# Nanobody variants against a Pseudopedobacter lipase helper protein

Target, lipase helper protein from Pseudopedobacter (possibly a single domain): MKRFFVTASLAMGLLMSAYAQDQKPAVKIPYYSQEFLDELKATPEQKAAINKLMDDFKAESKKVKANTALSEDEKKAEIAKLTKDRTAAYYKVLNEEQNQYIKTKRKQLATEATQTN

Starting nanobody, numbered sequentially along the chain: QVQLQESGGGLVQAGGSLRLSCAASGGTKDIYMMGWFRQAPGKEREFVAASNWFTDSTYYADSVRGRFTISRDNAKNTVYLEMNSLKPEDTAVYYCAANDKFVSPLSFAEGPDFWGQGTQVTVSS

This is the structural model for those sequences.
């Protein structure tokens, strides 16, 4: 349960320092890299599906950004929807063990980041 | 190749309800979006509703919002259109449609990749 919206990112000097530590780059997983997909033991079919997903996302994002019928705010909203859908599709391609592996790795990297500070 | 088969069309009185089904087969692991279009006599085919295959996101044409509900059963590779408060203006051939590419709802509404054969819905006054 998040505290009263302390995550609302107050921008005072002391809070900026505490905010930076709260916002430290905890997890940087290259989700779509072939190296990471190998780490997950992704099958050739899973790799192909994820590669296609990323290619399609890039092509569709380009179409949205080039759409002169949309305002800049509408483009941002459409890209946000595409990104949400891409993330959902990524995890749907993976099995439960692979999803759990990612969850564990995210936790481990977050712990290591706090320990090195 | 993705194949789409609609069912559930028919004759219904104004104010009534009808449920359409569309089952997908062949290549269904590649489906990202499924939905419905309709074509009334003498009119262009128009977008009705779409459902993202992987999320809870749904999209509707303004003319049906609040009256029609799209839903899906991923285990059966099936999408449904619950049509309530039907009007004579809803009379059309309803087509199931799908994309095998990750696309925006705008791109889907402009032209999906695959089409079913269509099912007639007739709303009498």
């Amino acid at each position: 349960m998040k505290r009263f919206f302390v995550t609302a990112s107050l921008a005072m000097g002391l809070l900026m320092s505490a905010y930076a530590q709260d916002q430290k780059p905890a997890v940087k997983i290259p989700y779509y890299s072939q190296e990471f997909l190998d780490e997950l033991k992704a099958t050739p079919e899973q790799k192909a599906a994820i590669n296609k997903l990323m290619d399609d996302f890039k092509a569709e994002s380009k179409k949205v950004k080039a759409n002169t019928a949309l305002s800049e705010d509408e483009k941002k909203a459409e890209i946000a929807k595409l990104t949400k859908d891409r993330t959902a599709a990524y995890y749907k391609v993976l099995n439960e063990e692979q999803n759990q592996y990612i969850k564990t790795k995210r936790k481990q990297l977050a712990t290591e980041a706090t320990q090195t500070n | 190749q993705v194949q789409l088969q609609e069912s559930g069309g028919g004759l219904v009185q104004a104010g009534g309800s009808l449920r359409l089904s569309c089952a997908a087969s062949g290549g269904t692991k590649d489906i990202y979006m499924m939905g419905w279009f309709r074509q009334a006599p003498g009119k262009e085919r128009e977008f009705v509703a779409a459902s993202n295959w992987f999320t809870d996101s749904t999209y509707y044409a303004d003319s049906v919002r609040g009256r029609f509900t799209i839903s899906r059963d991923n285990a059966k590779n099936t999408v449904y259109l619950e049509m309530n408060s039907l009007k004579p203006e809803d009379t059309a051939v309803y087509y199931c449609a799908a994309n095998d590419k990750f696309v925006s709802p705008l791109s889907f509404a402009e032209g999906p990749d695959f089409w079913g054969q269509g099912t007639q819905v007739t709303v009498s006054s």

All structures here are modelled, and every effect on binding is a prediction rather than a measurement.

## 1. Binder positions 52 and 103

With phenylalanine in place of Asn52 (CDR2) and alanine in place of Val103 (CDR3), predicted affinity falls sharply relative to the parent, the best design so far. No reliable pose emerges. Phenylalanine cannot reproduce the hydrogen bond from Asn52 to target Asp85, whereas Val103 only grazes the target, but neither swap is tested alone. Both are discarded.

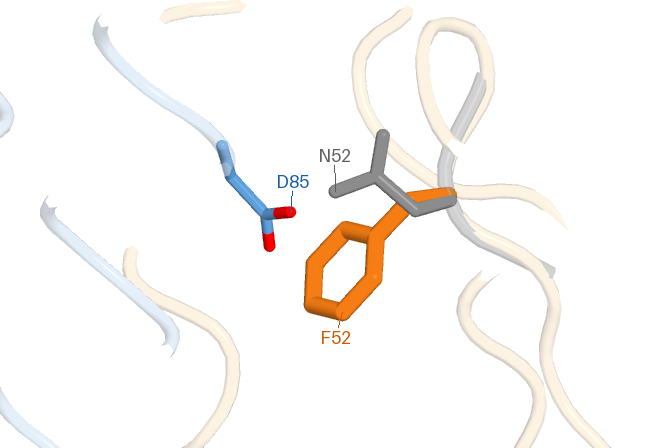
Phenylalanine in place of Asn52, overlaid on the parent's pose, with the old side chain gray, the new one orange and target Asp85 blue. Dashes in these pictures mark polar contacts in a single prediction; some don't hold up in repeat predictions, and the text doesn't count them.

## 2. Binder position 29

Phenylalanine in place of Lys29 (CDR1) raises predicted affinity, and this variant becomes the parent. Neither side chain makes steady contact with the target, so the effect may be indirect. Binder Trp53 now packs against target Lys92 and forms a backbone hydrogen bond with it.

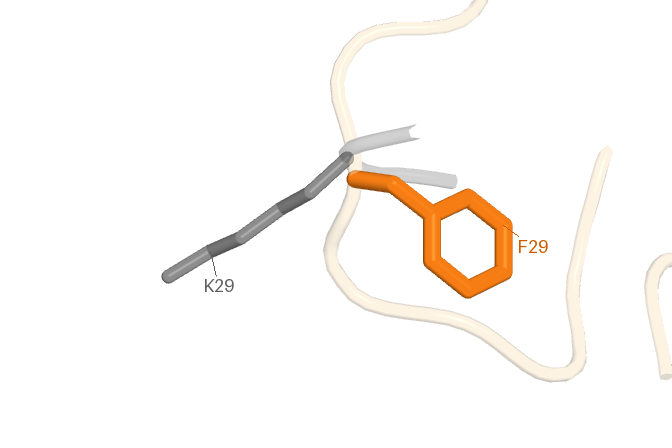
Phenylalanine in place of Lys29, with the old binder overlaid on the new pose and no target residue near enough to draw.

## 3. Binder position 105

Arginine in place of Pro105 (CDR3) improves the modelled interface and is retained. Proline has no steady target contact, while the long, positively charged arginine forms a salt bridge with target Glu78. This pairing appears to outweigh any repulsion from nearby target Lys81.

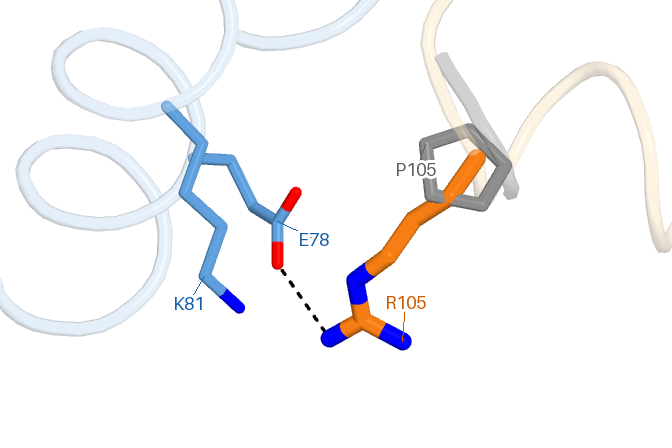
Arginine in place of Pro105, with target Glu78 and Lys81.

## 4. Binder positions 102 and 104

Leucine in place of Phe102 and arginine in place of Ser104, both in CDR3, make predicted affinity much lower. The complex cannot be modelled with confidence, and the parent stands. In the parent, Phe102 packs against target Leu53, Asp56, Phe57, Leu82, Asp85 and Arg86, while Ser104 hydrogen-bonds to target Glu60 through both backbone and side chain. Either swap could disturb these contacts.

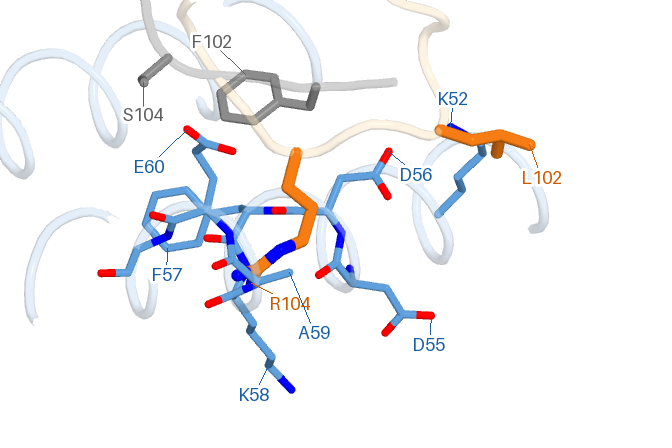
Leucine in place of Phe102 and arginine in place of Ser104, overlaid on the parent's pose near target Asp56, Phe57 and Glu60.

## 5. Binder position 102

Methionine in place of Phe102 leaves predicted affinity about the same and is not adopted. It keeps most of the packing but loses both packing and a backbone hydrogen bond with target Asp56, while binder Phe29 gains contact with target Lys52. An aromatic ring thus seems dispensable here.

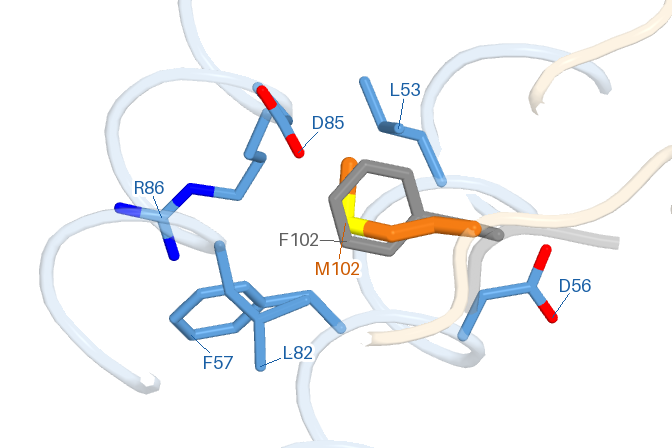
Methionine in place of Phe102, with target Leu53, Phe57, Leu82 and their neighbours.

## 6. Binder position 53

With glutamate in place of Trp53 (CDR2), the modelled interface is comparable to that of the parent, which is kept. Packing and backbone hydrogen bonding to target Lys92 give way to a glancing contact, despite the complementary charge. A new hydrogen bond from binder Thr55 to target Asp85 may compensate.

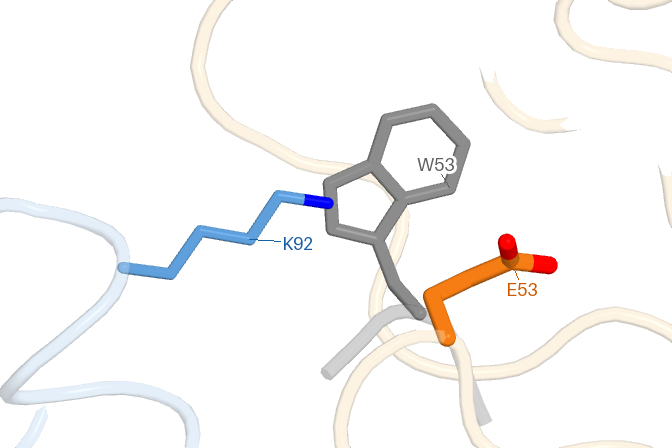
Glutamate in place of Trp53, with target Lys92.

## 7. Binder position 102

Predicted affinity increases with leucine in place of Phe102, and the swap is carried forward. Leucine gives up packing on target Asp56 but, unlike methionine, preserves the backbone hydrogen bond to it. The remaining packing holds, and binder Tyr32 gains contact with target Leu53. Leucine appears well matched to this partly hydrophobic patch, which points to Arg104 as the likely liability in variant 4.

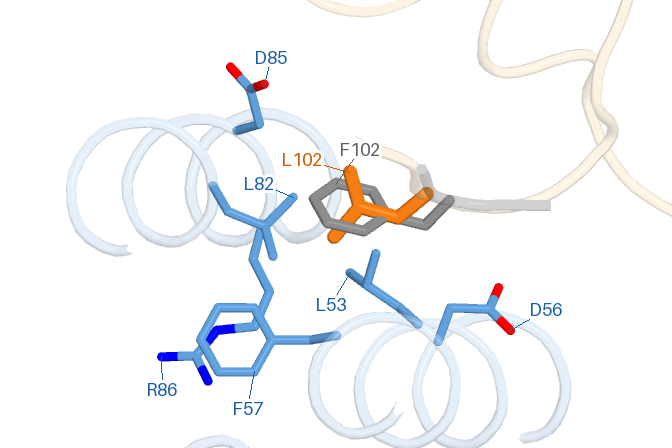
Leucine in place of Phe102, with target Leu53, Asp56, Phe57 and Leu82.

## 8. Binder position 101

Asparagine in place of Lys101 (CDR3) causes a large decrease in predicted affinity. No dependable pose is found, and the swap is dropped. Lys101 packs against target Asp56, so a shorter, neutral side chain may sacrifice both reach and electrostatic attraction.

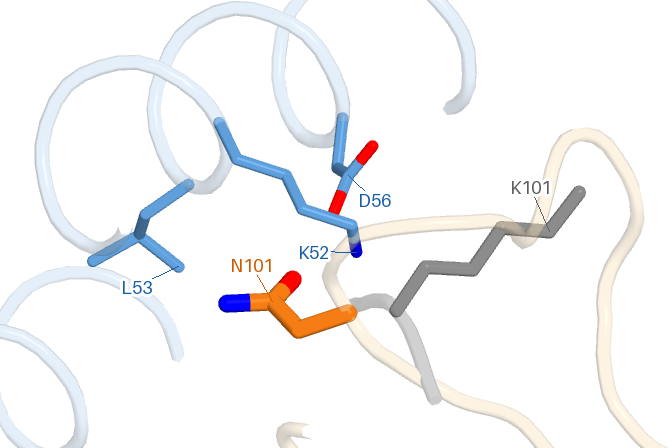
Asparagine in place of Lys101, overlaid on the parent's pose near target Lys52, Leu53 and Asp56.

## 9. Binder position 102

The modelled interface deteriorates severely with valine in place of Leu102, so leucine stays. Valine merely brushes target Leu53, Asp56, Phe57, Glu60 and Leu82, and the backbone hydrogen bond disappears. Although hydrophobic, it is probably too short to fill the site. New packing of binder Phe29 on target Ala49 does not make up the loss.

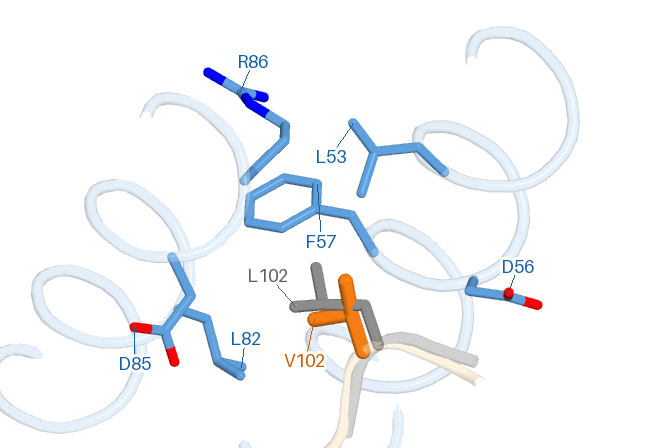
Valine in place of Leu102, with target Leu53, Asp56, Phe57 and Leu82.

## 10. Binder position 59

Predicted affinity is lower with leucine in place of Tyr59 (CDR2), and tyrosine is kept. Neither residue contacts the target consistently, so the contacts do not explain the decrease.

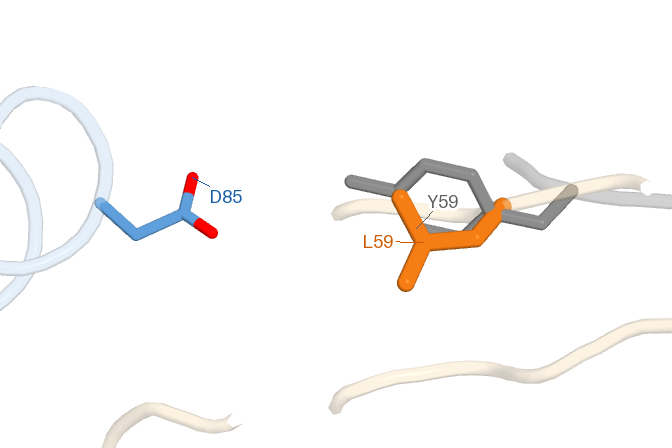
Leucine in place of Tyr59, with target Asp85.

## 11. Binder position 102

With glutamate in place of Leu102, predicted affinity falls steeply, and the swap is rejected. The pose is uncertain. A carboxylate is probably costly to bury against target Leu53, Phe57 and Leu82, especially with the target's acidic Asp56 and Asp85 alongside.

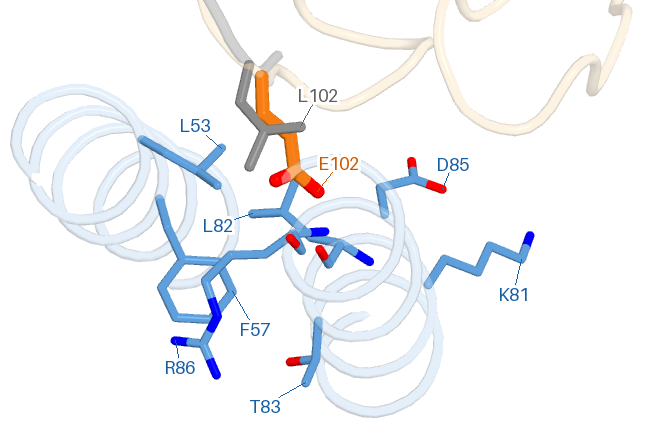
Glutamate in place of Leu102, overlaid on the parent's pose near target Leu53, Phe57, Leu82 and Asp85.

## 12. Binder positions 55 and 57

Serine in place of Thr55 and asparagine in place of Ser57, both in CDR2, raise predicted affinity and give a new parent. Previously, Thr55 only grazes target Ala88 and Ser57 has no steady contact. Both new residues hydrogen-bond to and pack against target Asp85. Ser55 also packs on target Lys84, while Asn57 packs on target Lys81 and hydrogen-bonds to its backbone.

Nearby, binder Tyr59 gains a hydrogen bond to target Asp85, binder Asn52 packs against the same aspartate, and binder Asp56 forms a salt bridge with target Lys84. This polar network seems to outweigh lost packing by binder Tyr32 and Ser104 and a lost backbone hydrogen bond from binder Asp100 to target Lys52. The credit belongs to the two swaps jointly.

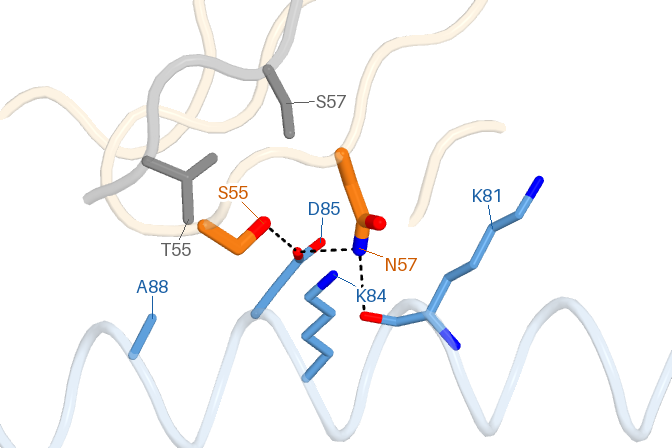
Serine in place of Thr55 and asparagine in place of Ser57, with target Lys81, Lys84, Asp85 and Ala88.

## 13. Binder positions 102 and 105

With isoleucine in place of Leu102 and lysine in place of Arg105, predicted affinity decreases, and neither is kept. Isoleucine packs against the same target residues as leucine, but lysine loses the salt bridge and scarcely reaches target Glu78. Binder Tyr59 and Val103 also lose contacts, while Tyr32 and Ser104 regain packing. The missing salt bridge is a plausible cause, though the swaps are not separated.

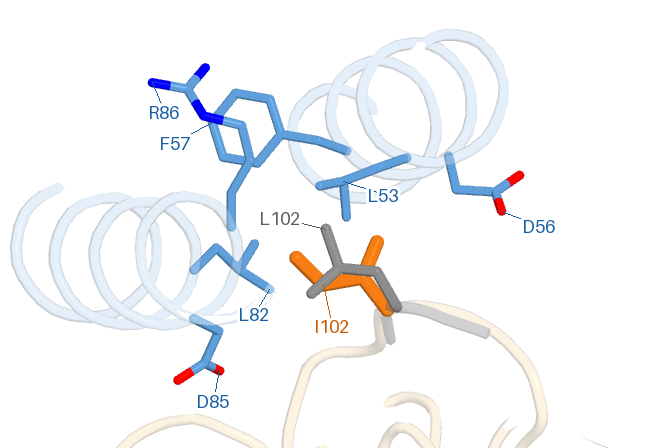
Isoleucine in place of Leu102, with target Leu53, Phe57, Leu82 and their neighbours.

## 14. Binder positions 55 and 107

Threonine in place of Ser55 and glycine in place of Ser107 (CDR3) lower predicted affinity greatly, leaving the parent unchanged. Position 55 loses its hydrogen bond to target Asp85, and position 107 its hydrogen bond to target Glu60. The pose shifts, breaking the salt bridge to target Lys84 and reducing packing by binder Phe54 and Leu102. Either swap, or both, may be responsible.

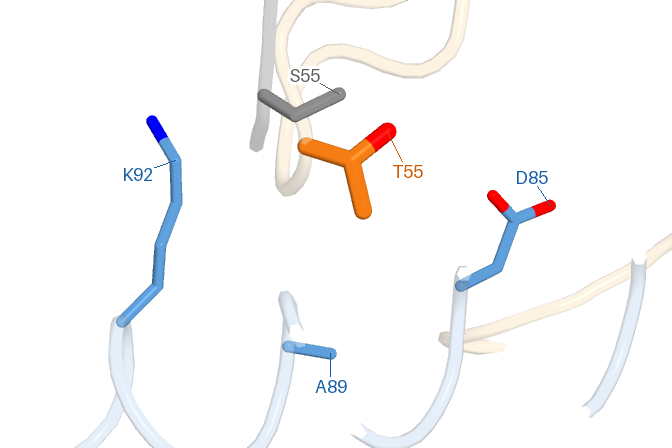
Threonine in place of Ser55, with the old binder overlaid on the new pose near target Asp85, Ala89 and Lys92.

## 15. Binder positions 32 and 104

Leucine in place of Tyr32 (CDR1) and alanine in place of Ser104 make the modelled interface deteriorate sharply. No credible pose results, and both are set aside. Tyr32 contacts the target only lightly, whereas alanine removes the hydroxyl that bonds to target Glu60. That loss is a likely, but not isolated, contributor.

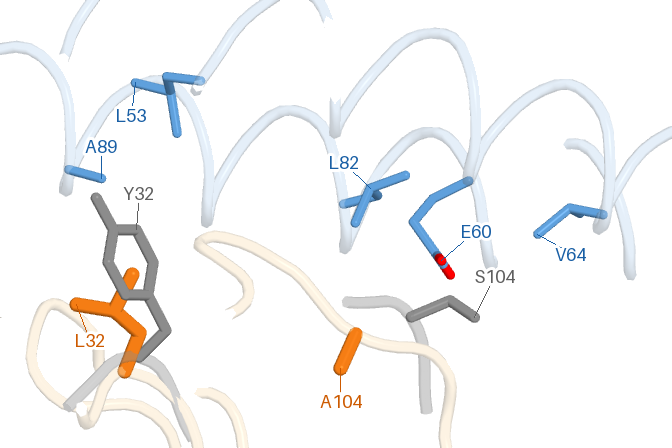
Alanine in place of Ser104 and leucine in place of Tyr32, overlaid on the parent's pose near target Leu53, Glu60 and Ala89.

## 16. Binder position 102

Predicted affinity is far lower with aspartate in place of Leu102, and the parent is retained. The binder's placement is unresolved. Aspartate resembles leucine in shape but, like glutamate, would bring negative charge to a patch that appears to prefer nonpolar packing.

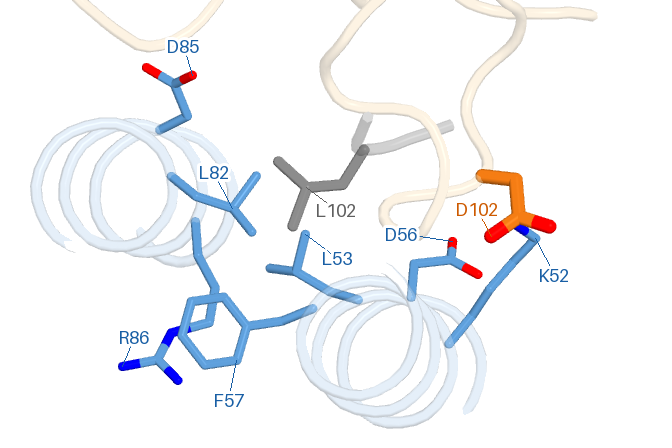
Aspartate in place of Leu102, overlaid on the parent's pose near target Leu53, Asp56, Phe57, Leu82 and Asp85.

## 17. Binder positions 54 and 102

With leucine in place of Phe54 (CDR2) and glutamine in place of Leu102, predicted affinity falls heavily. Neither is adopted, and the pose is unreliable. The swaps remove the ring that packs on target Ala88, Ala89 and Lys92 and put a polar amide at the hydrophobic patch. Their separate effects are unknown.

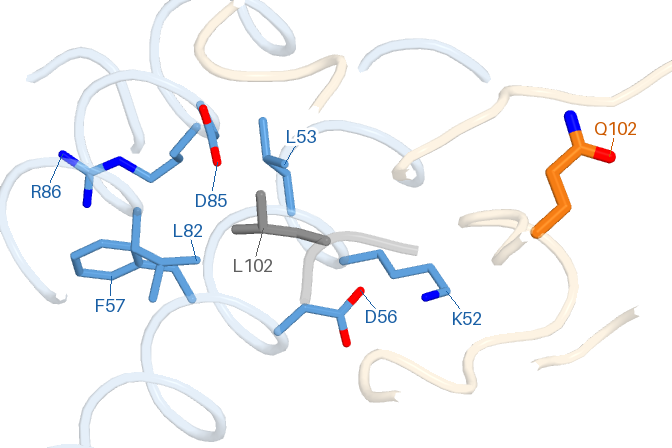
Glutamine in place of Leu102, overlaid on the parent's pose near target Leu53, Phe57 and Leu82.

## Final design and target preferences

Variant 12 is the best design, carrying Phe29, Ser55, Asn57, Leu102 and Arg105. Its predicted affinity is far higher than that of the starting nanobody, and its interface is modelled with confidence.

Final sequence: QVQLQESGGGLVQAGGSLRLSCAASGGTFDIYMMGWFRQAPGKEREFVAASNWFSDNTYYADSVRGRFTISRDNAKNTVYLEMNSLKPEDTAVYYCAANDKLVSRLSFAEGPDFWGQGTQVTVSS

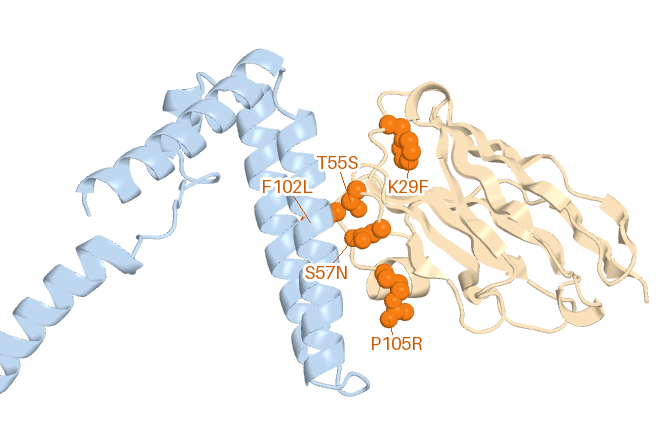
The final complex, with the target pale blue, the binder pale orange and side chains that differ from the start as orange spheres.

The predictions favor a sizeable hydrophobic side chain at binder position 102, against target Leu53, Phe57 and Leu82. Leucine does best, with phenylalanine and methionine tolerated. Around this anchor, they favor hydrogen bonds to the target's acidic residues: binder Asn52, Ser55, Asn57 and Tyr59 to Asp85, and binder Ser104 and Ser107 to Glu60.

The preferred design also pairs binder Arg105 with target Glu78 and binder Asp56 with target Lys84, and packs binder Lys101 on target Asp56 and binder Phe54 near target Ala89. Phenylalanine is favored over lysine at binder position 29, apparently indirectly.

On the binder, the predictions argue against valine or acidic residues at 102, asparagine at 101 and leucine at 59. Less certainly, because the evidence comes from paired swaps, they also disfavor replacing Asn52, Ser104 or Ser107, or exchanging Arg105 for lysine.